Antibody Fv design against an Aphanomyces astaci core-binding domain

A histidine on one of the target's helices sits where the two antibody chains meet, close to a pair of tryptophans and a short loop rich in glycine and flanked by threonines. The target is a core-binding (CB) domain-containing protein from Aphanomyces astaci. All structures and binding effects here are computed, and none is measured.

Target sequence: MAPATILQRQDTSLEDIIDSCLADSTKERYESGLRQIIKWIHVTGGTHLLKDDGTVDLRVFQYDNFVQFIVWVYQHTPVKVGTMSGYRAALRWYYKLEDVAMPVEYEI

Starting Fv: VH: EVQLVQSGAEVKKPGSSVKVSCKASGYSFNYSVINWVRQAPGQGLEWMGEISLLFDKAFYAQKFQGRVTITADKSTSTAYMELSSLRSEDTAVYYCARRDGDFEDYGAMLYWGQGTTVTVSS VL: DIQMTQSPSSLSASVGDRVTITCRISENILYYTAWYQQKPGKAPKLLIYALDNLADGVPSRFSGSGSGTDFTLTISSLQPEDFATYYCQHSRTPPRTFGQGTKLEIK

Backbone model:
Amino acid sequence: MAPATILQRQDTSLEDIIDSCLADSTKERYESGLRQIIKWIHVTGGTHLLKDDGTVDLRVFQYDNFVQFIVWVYQHTPVKVGTMSGYRAALRWYYKLEDVAMPVEYEI
Amino acid sequence: EVQLVQSGAEVKKPGSSVKVSCKASGYSFNYSVINWVRQAPGQGLEWMGEISLLFDKAFYAQKFQGRVTITADKSTSTAYMELSSLRSEDTAVYYCARRDGDFEDYGAMLYWGQGTTVTVSS
Amino acid sequence: DIQMTQSPSSLSASVGDRVTITCRISENILYYTAWYQQKPGKAPKLLIYALDNLADGVPSRFSGSGSGTDFTLTISSLQPEDFATYYCQHSRTPPRTFGQGTKLEIK
Repeated sequence: MAPATILQRQDTSLEDIIDSCLADSTKERYESGLRQIIKWIHVTGGTHLLKDDGTVDLRVFQYDNFVQFIVWVYQHTPVKVGTMSGYRAALRWYYKLEDVAMPVEYEI
Repeated sequence: EVQLVQSGAEVKKPGSSVKVSCKASGYSFNYSVINWVRQAPGQGLEWMGEISLLFDKAFYAQKFQGRVTITADKSTSTAYMELSSLRSEDTAVYYCARRDGDFEDYGAMLYWGQGTTVTVSS
Repeated sequence: DIQMTQSPSSLSASVGDRVTITCRISENILYYTAWYQQKPGKAPKLLIYALDNLADGVPSRFSGSGSGTDFTLTISSLQPEDFATYYCQHSRTPPRTFGQGTKLEIK
């Protein structure tokens, strides 16, 4: 039995299970992060940042709005509700989903 | 102890303008959304507009578009509503109301000013 | 625009009665609804936000509920201080439209 053939079957099955678990858990975290951004928009009256369907409008939502959100979270929620990098990853996922180029300001 | 204290009663002639102030105390003015609501004698509540302090952006009911201007001064924690081209049907009590900045409030108006009576008569 | 239709326009009831006031929304945005109480010469007071959450200091005899495009305010056992006018409101996004109001009077 060639080691590569055995490893491919075992590694593929194990990798499929791991990737599935990580993908589901990761997607849930991204969706939660987006929901928190949307709640912040409603609380602060930033409804111009939303589409008619209540999702974030990436044509108008800018990096400065993201920074405003992070500052607000730090000031108004218990410590460790989320991190800047976690919320950035959620937005990166959403940019890909909507097929919109993510602004370079997020790389800082 | 969030408080909203409004300017005093006004008597105005048709065609003139009125500017009502709403001074906030307590906390979090800069993240507030200040709403303006009026009530004509014997009538219901009518939403006029709001200003988001964070975004410095005002939104108006279509009925008042072009006649109402809502502004704020963060240094004095004061919001303003100016209504122009006054008519007799603009006779009402004008309220400012503030949404709390809590994730849980879902846009409800928790804090209200005492109201400002504006009378428009010839 | 979202239309808010409130009924009844007025209601007579006795102390101890169970009272129900209904508001119909032209669009299903139930979770962004609120109820206010107003007494003569006073500013409105928030009772219920986000469909069914009591504002701080509001007695537990007040409750909110809803299904589809209809939502209700219920007072389980009417007290003398509950005679007032009640308003529902859409609070999701501008315009934040109020219902026409329901005047609750003592029988």

Binder residues are marked HC (heavy chain) or LC (light chain), and unmarked residues belong to the target. Numbering is sequential along each chain. Each trial is compared with the working design, the best so far, which begins as the starting Fv.

Trial 1. The edits are HC Y31F and HC F59Y. In CDR-H1, HC Y31 lies against W72, Q75 and H76 and hydrogen-bonds to Q75, while HC F59 in CDR-H2 grazes G45, T47 and H48. The pair appears to impair predicted binding. HC Y59 gains hydrogen bonds to T47 and the G45 backbone, but HC F31, lacking a hydroxyl, loses the bond to Q75. That loss may outweigh the gains.

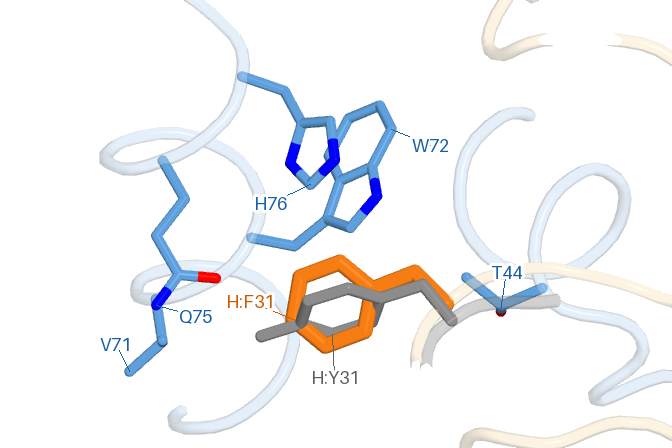
HC Y31F near target W72, Q75 and H76, with the old side chain gray, the new one orange and target residues blue. These views use one predicted model apiece and draw its polar contacts as dashes; the text follows the consensus of the predictions, so the two can differ.

Trial 2. HC Y31F returns with HC R99T and LC Y32F. HC R99 in CDR-H3 hydrogen-bonds to the H42 backbone, and LC Y32 in CDR-L1 rests against the same histidine. These edits make predicted binding much weaker. The Fv has no reliable placement, so any explanation is tentative, but disturbing the Q75 and H42 contacts together may be too much.

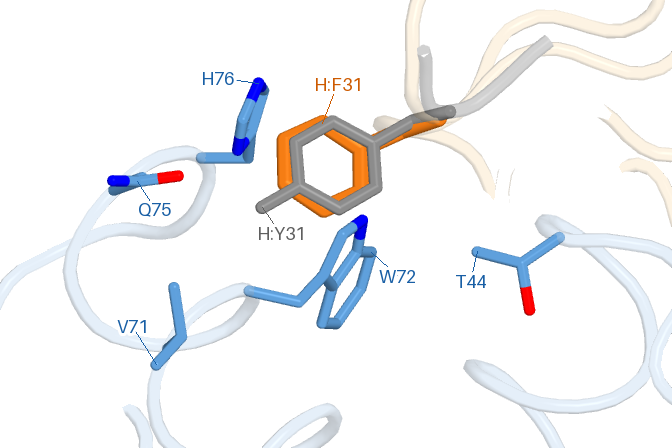
HC Y31F with target T44, V71, W72, Q75 and H76.

Trial 3. Let's talk about HC G101L and HC F103I, both in CDR-H3. The glycine skims V43 and W72, and the phenylalanine lies against K39, W72 and T77. Predicted binding hardly changes, and neither edit is kept. Both new side chains touch the target only lightly, and LC Y32 leaves H42. A new salt bridge from HC E104 to K39 may offset the lost packing.

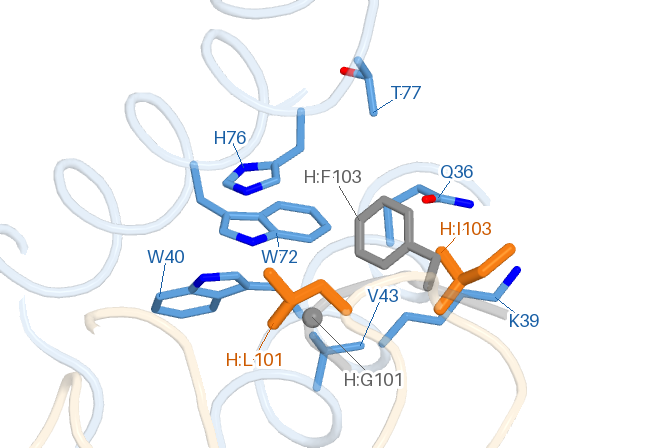
HC F103I and HC G101L near target K39, V43, W72 and T77.

Trial 4. The edits are HC Y31G, HC V33S, HC F55Q and LC P94S. HC Y31 meets W72, Q75 and H76, HC V33 touches T44, and LC P94 touches T47. HC F55 spans W40, T44, G45, G46, H48 and L49. The set appears to impair predicted binding severely, leaving the complex uncertain. Each replacement is smaller or more polar, so the likely cost is hydrophobic contact across the site.

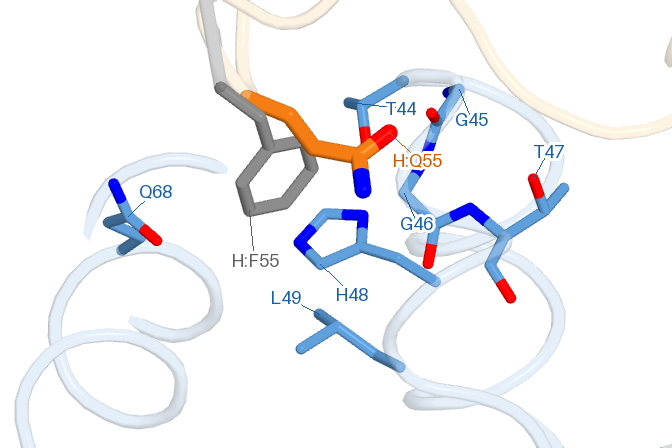
HC F55Q, overlaid on the earlier pose, near target T44, G45, G46, H48 and L49.

Trial 5. HC F59W accompanies HC D102E. The phenylalanine only brushes G45, T47 and H48, and the aspartate brushes V43. The edits make predicted binding stronger, and both enter the working design. HC W59 settles against G45 and T47, while HC E102 remains peripheral. The larger indole plausibly reaches the loop better, though the two edits are not separated here.

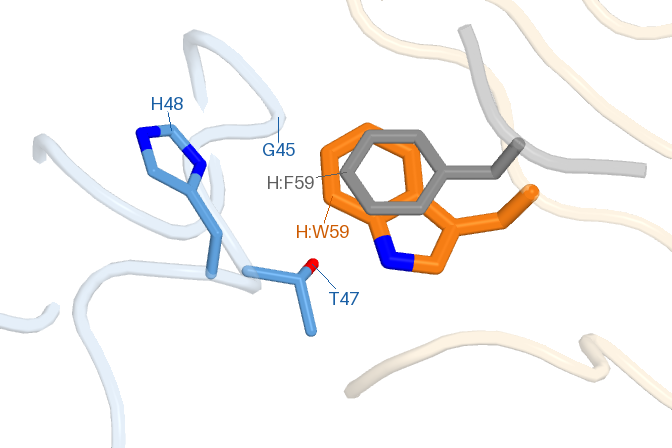
HC F59W with target G45, T47 and H48.

Trial 6. Consider HC V33I and HC D105A. The valine sits against T44, and the aspartate has no lasting contact. They hurt predicted binding. HC I33 spreads over V43, T44 and G45, but HC W59 loses T47 and HC R99 loses its bond to H42. HC A105 stays clear of the target. The extra methyl group on HC I33 may crowd a snug spot and displace its neighbors.

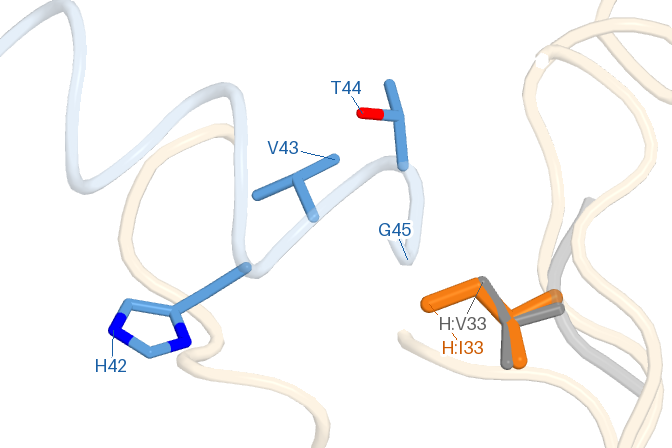
HC V33I with target H42, V43, T44 and G45.

Trial 7. HC S52R, HC L54V, HC F55P and HC W59F all fall in CDR-H2. The serine hydrogen-bonds to the T44 backbone, the leucine and phenylalanine cover W40 and T44, and the tryptophan meets G45 and T47. The combination appears to impair predicted binding severely, and no dependable pose emerges. Arginine may not fit the serine's space, and proline both removes an aromatic face and constrains the backbone.

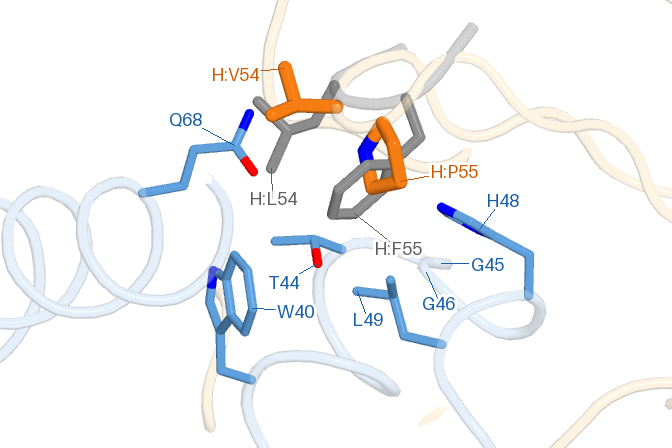
HC F55P and HC L54V, overlaid on the earlier pose, near target W40, T44, H48 and L49.

Trial 8. HC F55W is paired with HC Y106R. The phenylalanine covers W40 and the stretch from T44 to L49, and the tyrosine lies along K39. The edits make predicted binding weaker. HC W55 keeps most of the old contacts, reaches Q68 and hydrogen-bonds to T44, though it loses G45. HC R106 puts a positive charge beside K39, so repulsion is the likelier cause, and tryptophan's own effect stays unresolved.

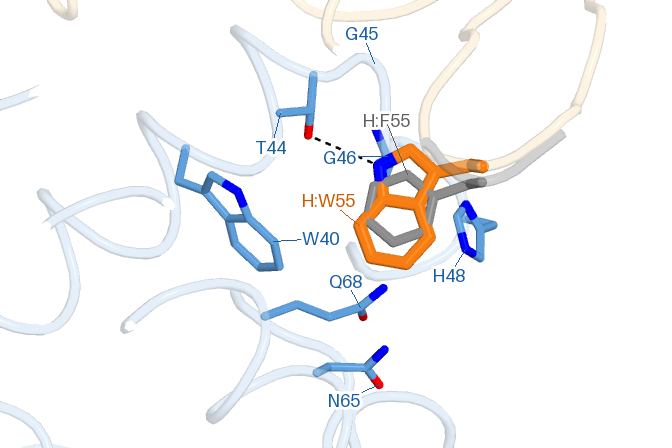
HC F55W near target W40, T44, H48 and Q68.

Trial 9. Let's talk about HC R99H, LC Y32H and LC R92S. All the old residues meet H42, with LC R92 in CDR-L3 bonding to it through its own backbone. The edits badly hurt predicted binding, and the Fv has no trustworthy position. Shrinking these side chains together may dismantle the enclosure around H42.

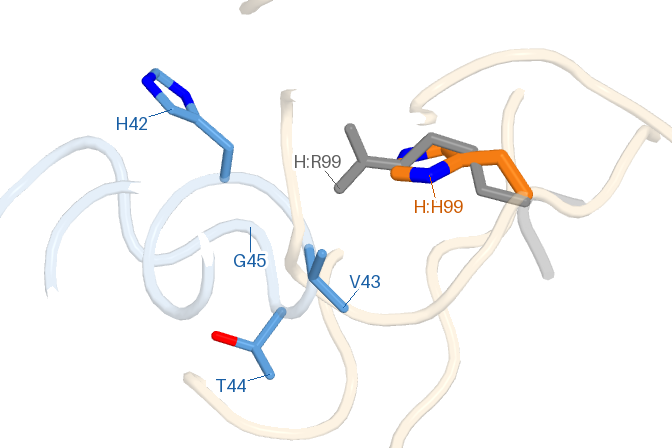
HC R99H, overlaid on the earlier pose, with target H42, V43, T44 and G45.

Trial 10. The edits are HC F103V, HC D105S and HC Y106L. The phenylalanine touches K39 and W72, the tyrosine touches K39, and the aspartate has no stable partner. Together they appear to improve predicted binding, and all are carried forward. HC V103 adds V43 to its contacts, HC L106 holds K39, HC S105 stays uninvolved, and HC Y31 gains packing against Q75. Smaller aliphatic groups may let CDR-H3 sit closer to the helix.

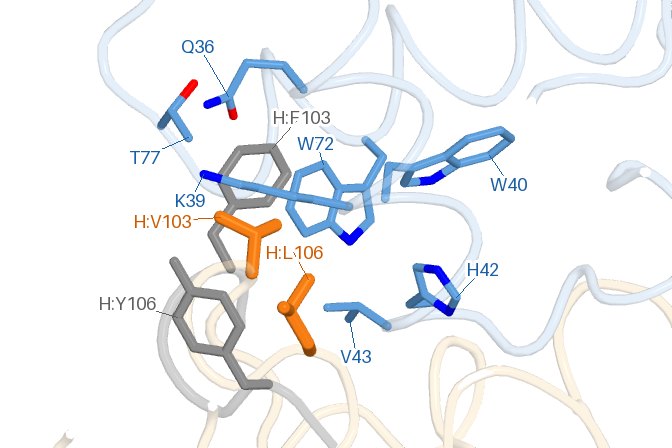
HC F103V and HC Y106L near target K39, V43 and W72.

Trial 11. HC G107S comes with LC Y32N. The glycine grazes H42, while the tyrosine both lies against it and hydrogen-bonds to it. The edits make predicted binding weaker. Neither new residue keeps hold of the target, and LC R92 loses its backbone bond to H42. Asparagine is probably too short to replace the ring, although the serine could also disturb CDR-H3.

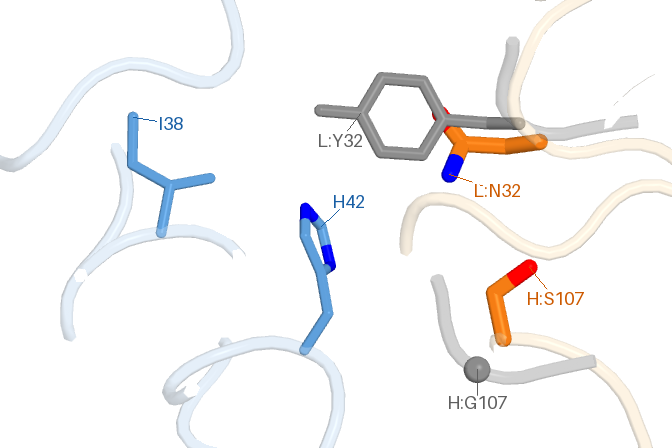
LC Y32N and HC G107S with target I38 and H42.

Trial 12. Consider HC R99Q, HC V103F and LC R92F. HC R99 bonds to the H42 backbone, and HC V103 touches K39, V43 and W72. LC R92 bonds to H42 and the D52 backbone and lies against D53. The set badly hurts predicted binding. HC F103 adds Q36, and LC F92 meets H42 and G54, but HC Q99 only skims H42. HC W59 loses T47, and HC E104 loses its salt bridge to K39. The returning bulk of HC F103 may shift the loop, but no single cause is isolated.

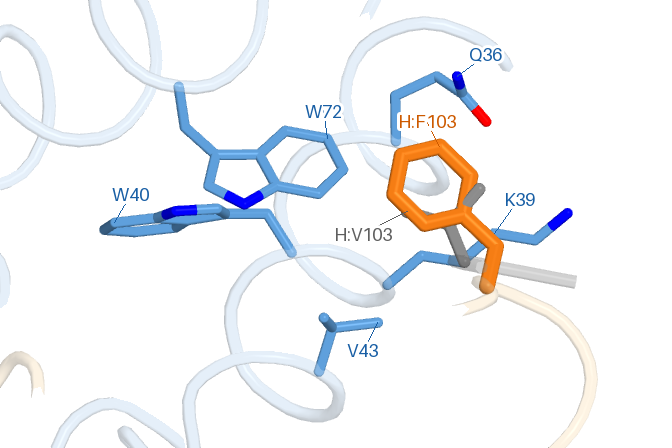
HC V103F with target Q36, K39, W40, V43 and W72.

Trial 13. The edits are HC N30S, HC G101T, HC V103L and LC R92F. The asparagine has no persistent contact, the glycine skims V43 and W72, the valine meets K39, V43 and W72, and the arginine meets H42, D52 and D53. They appear to improve predicted binding, and all join the working design. HC L103 reaches W40 alongside K39 and W72, and HC E104 lies closer along K39. LC F92 rests on G54, LC T93 loosens from T47, and HC S30 and HC T101 add little contact. Leucine's fit between the tryptophans is a plausible reason. Since LC R92F is shared with trial 12, it alone does not explain either outcome.

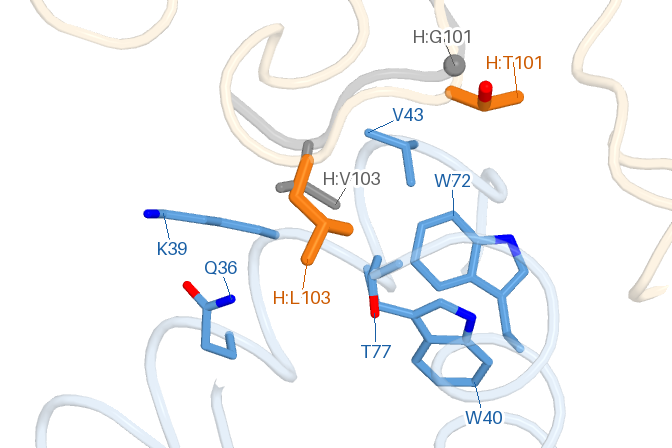
HC V103L and HC G101T near target K39, W40, V43 and W72.

Trial 14. HC F55K is combined with HC T101I and LC T93V. The phenylalanine covers W40 and the T44 to L49 stretch, while HC T101 brushes V43 and W72 and LC T93 brushes T47. The edits make predicted binding much weaker, with no credible docking. Lysine on a largely nonpolar patch is the main suspect, consistent with the other trials that remove this aromatic ring.

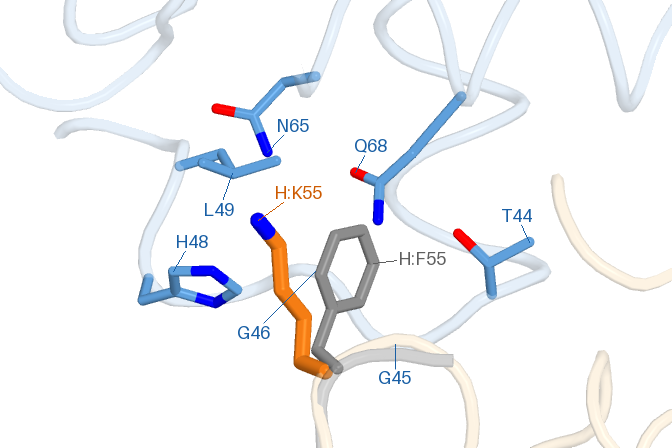
HC F55K, overlaid on the earlier pose, near target T44, G45, G46, H48 and L49.

Trial 15. Let's talk about HC W59F, LC T93K and LC P94T. All the old residues touch T47, the threonine only lightly. Predicted binding is about the same, and the working design stands. HC F59 keeps T47, LC K93 grazes D52, and LC S91 gains a backbone bond to H42. LC T94 hydrogen-bonds to T47 while LC R96 stops doing so, which looks like an even trade.

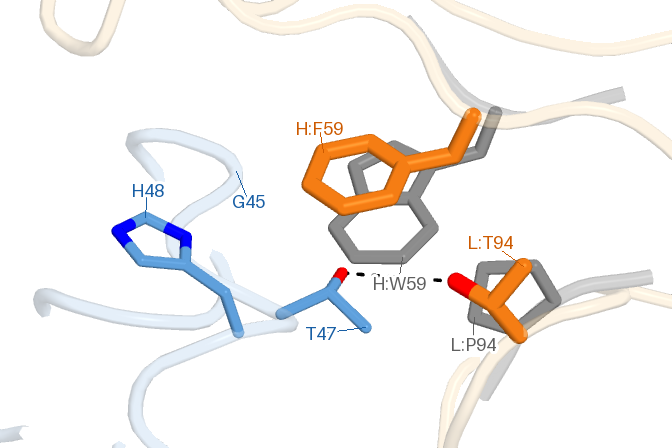
HC W59F and LC P94T with target G45, T47 and H48.

Trial 16. HC W59F and LC T93K, both at positions beside T47, return with HC E102D, where the glutamate skims V43. They appear to have little effect on predicted binding and are not kept. HC F59 holds T47, HC D102 stays marginal, LC F92 gains D53, and LC K93 forms a salt bridge with D52. That bridge may be too exposed to add much. Undoing both trial 5 edits costs little in this setting, which the contacts do not fully explain.

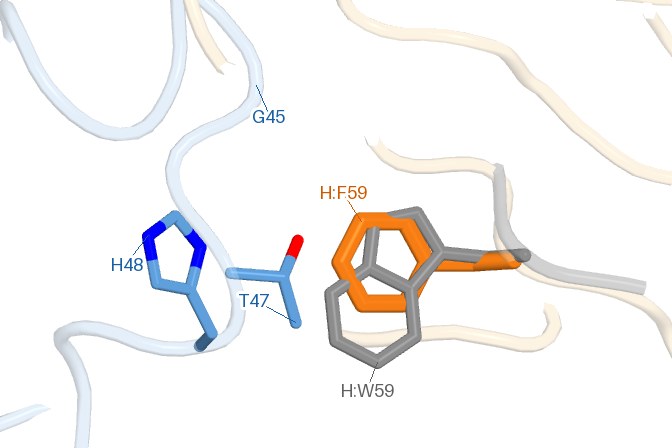
HC W59F with target G45, T47 and H48.

Trial 17. The edits are HC R99L and LC Y31E. The arginine bonds to the H42 backbone, and the tyrosine has no regular contact. They make predicted binding essentially no different and are dropped. HC L99 only grazes H42 and V43, LC E31 stays clear, and LC R96 loses its bond to T47. LC F92 gains a backbone bond to H42 and LC T93 regains T47, perhaps compensating. The arginine's bond thus seems dispensable here, which cautions against blaming it alone for trials 2, 9 and 12.

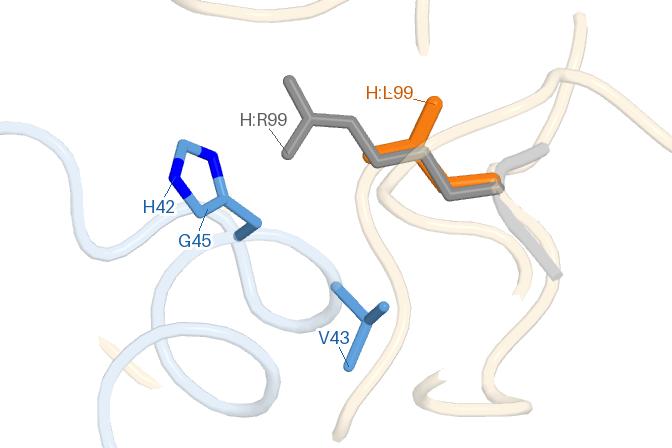
HC R99L with target H42, V43 and G45.

Trial 18. Consider LC T33L and LC T93K. The first threonine has no sustained contact, and the second brushes T47. They leave predicted binding about the same and are not kept. LC L33 stays away from the target, LC K93 only grazes D52, LC F92 gains D53, and HC Y31 loses packing against Q75. These small shifts seem to cancel.

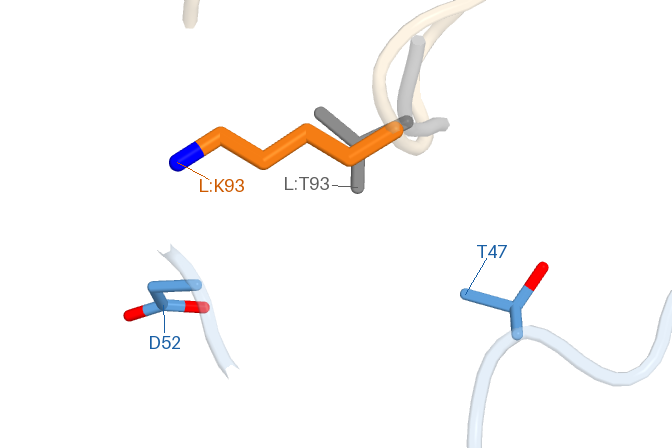
LC T93K with target T47 and D52.

The best design overall comes from trial 13. It carries HC N30S, HC F59W, HC G101T, HC D102E, HC F103L, HC D105S, HC Y106L and LC R92F. Its predicted binding is far better than the start's, with moderate confidence in the modelled interface.

Final Fv: VH: EVQLVQSGAEVKKPGSSVKVSCKASGYSFSYSVINWVRQAPGQGLEWMGEISLLFDKAWYAQKFQGRVTITADKSTSTAYMELSSLRSEDTAVYYCARRDTELESLGAMLYWGQGTTVTVSS VL: DIQMTQSPSSLSASVGDRVTITCRISENILYYTAWYQQKPGKAPKLLIYALDNLADGVPSRFSGSGSGTDFTLTISSLQPEDFATYYCQHSFTPPRTFGQGTKLEIK

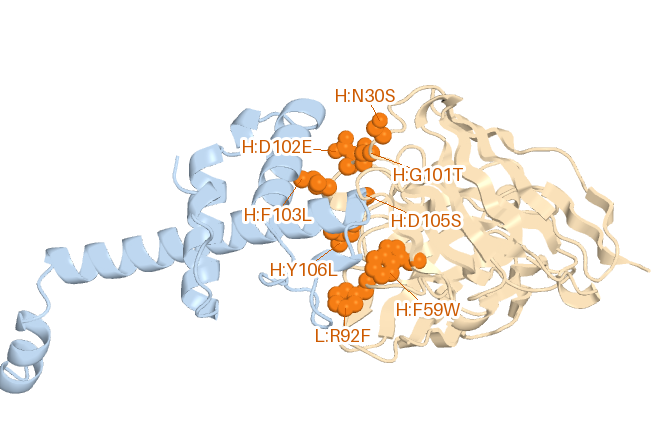
The final complex, with the target pale blue, the binder pale orange and side chains that differ from the start as orange spheres.

Because edits always come in groups, preferences at single positions are inferences. The predictions favor an aromatic HC F55 over W40 and the T44 to L49 stretch, supported by HC L54, with compact HC V33 and HC S52 at T44. They favor tyrosine at HC Y31 for the W72, Q75 and H76 patch, and at LC Y32 against H42. HC R99 is a reasonable partner for the H42 backbone, although leucine is tolerated in one setting. Beside T47, either tryptophan or phenylalanine serves at HC position 59.

Around K39, W40 and W72, the predictions favor medium-sized aliphatic side chains, HC L103 and HC L106, with HC E104 supplying the opposite charge to K39. They disfavor a positive charge beside K39, a polar residue or proline in place of HC F55, extra bulk at HC V33, and shrinking several H42 partners at once. A lysine reaching toward D52 brings no clear predicted gain.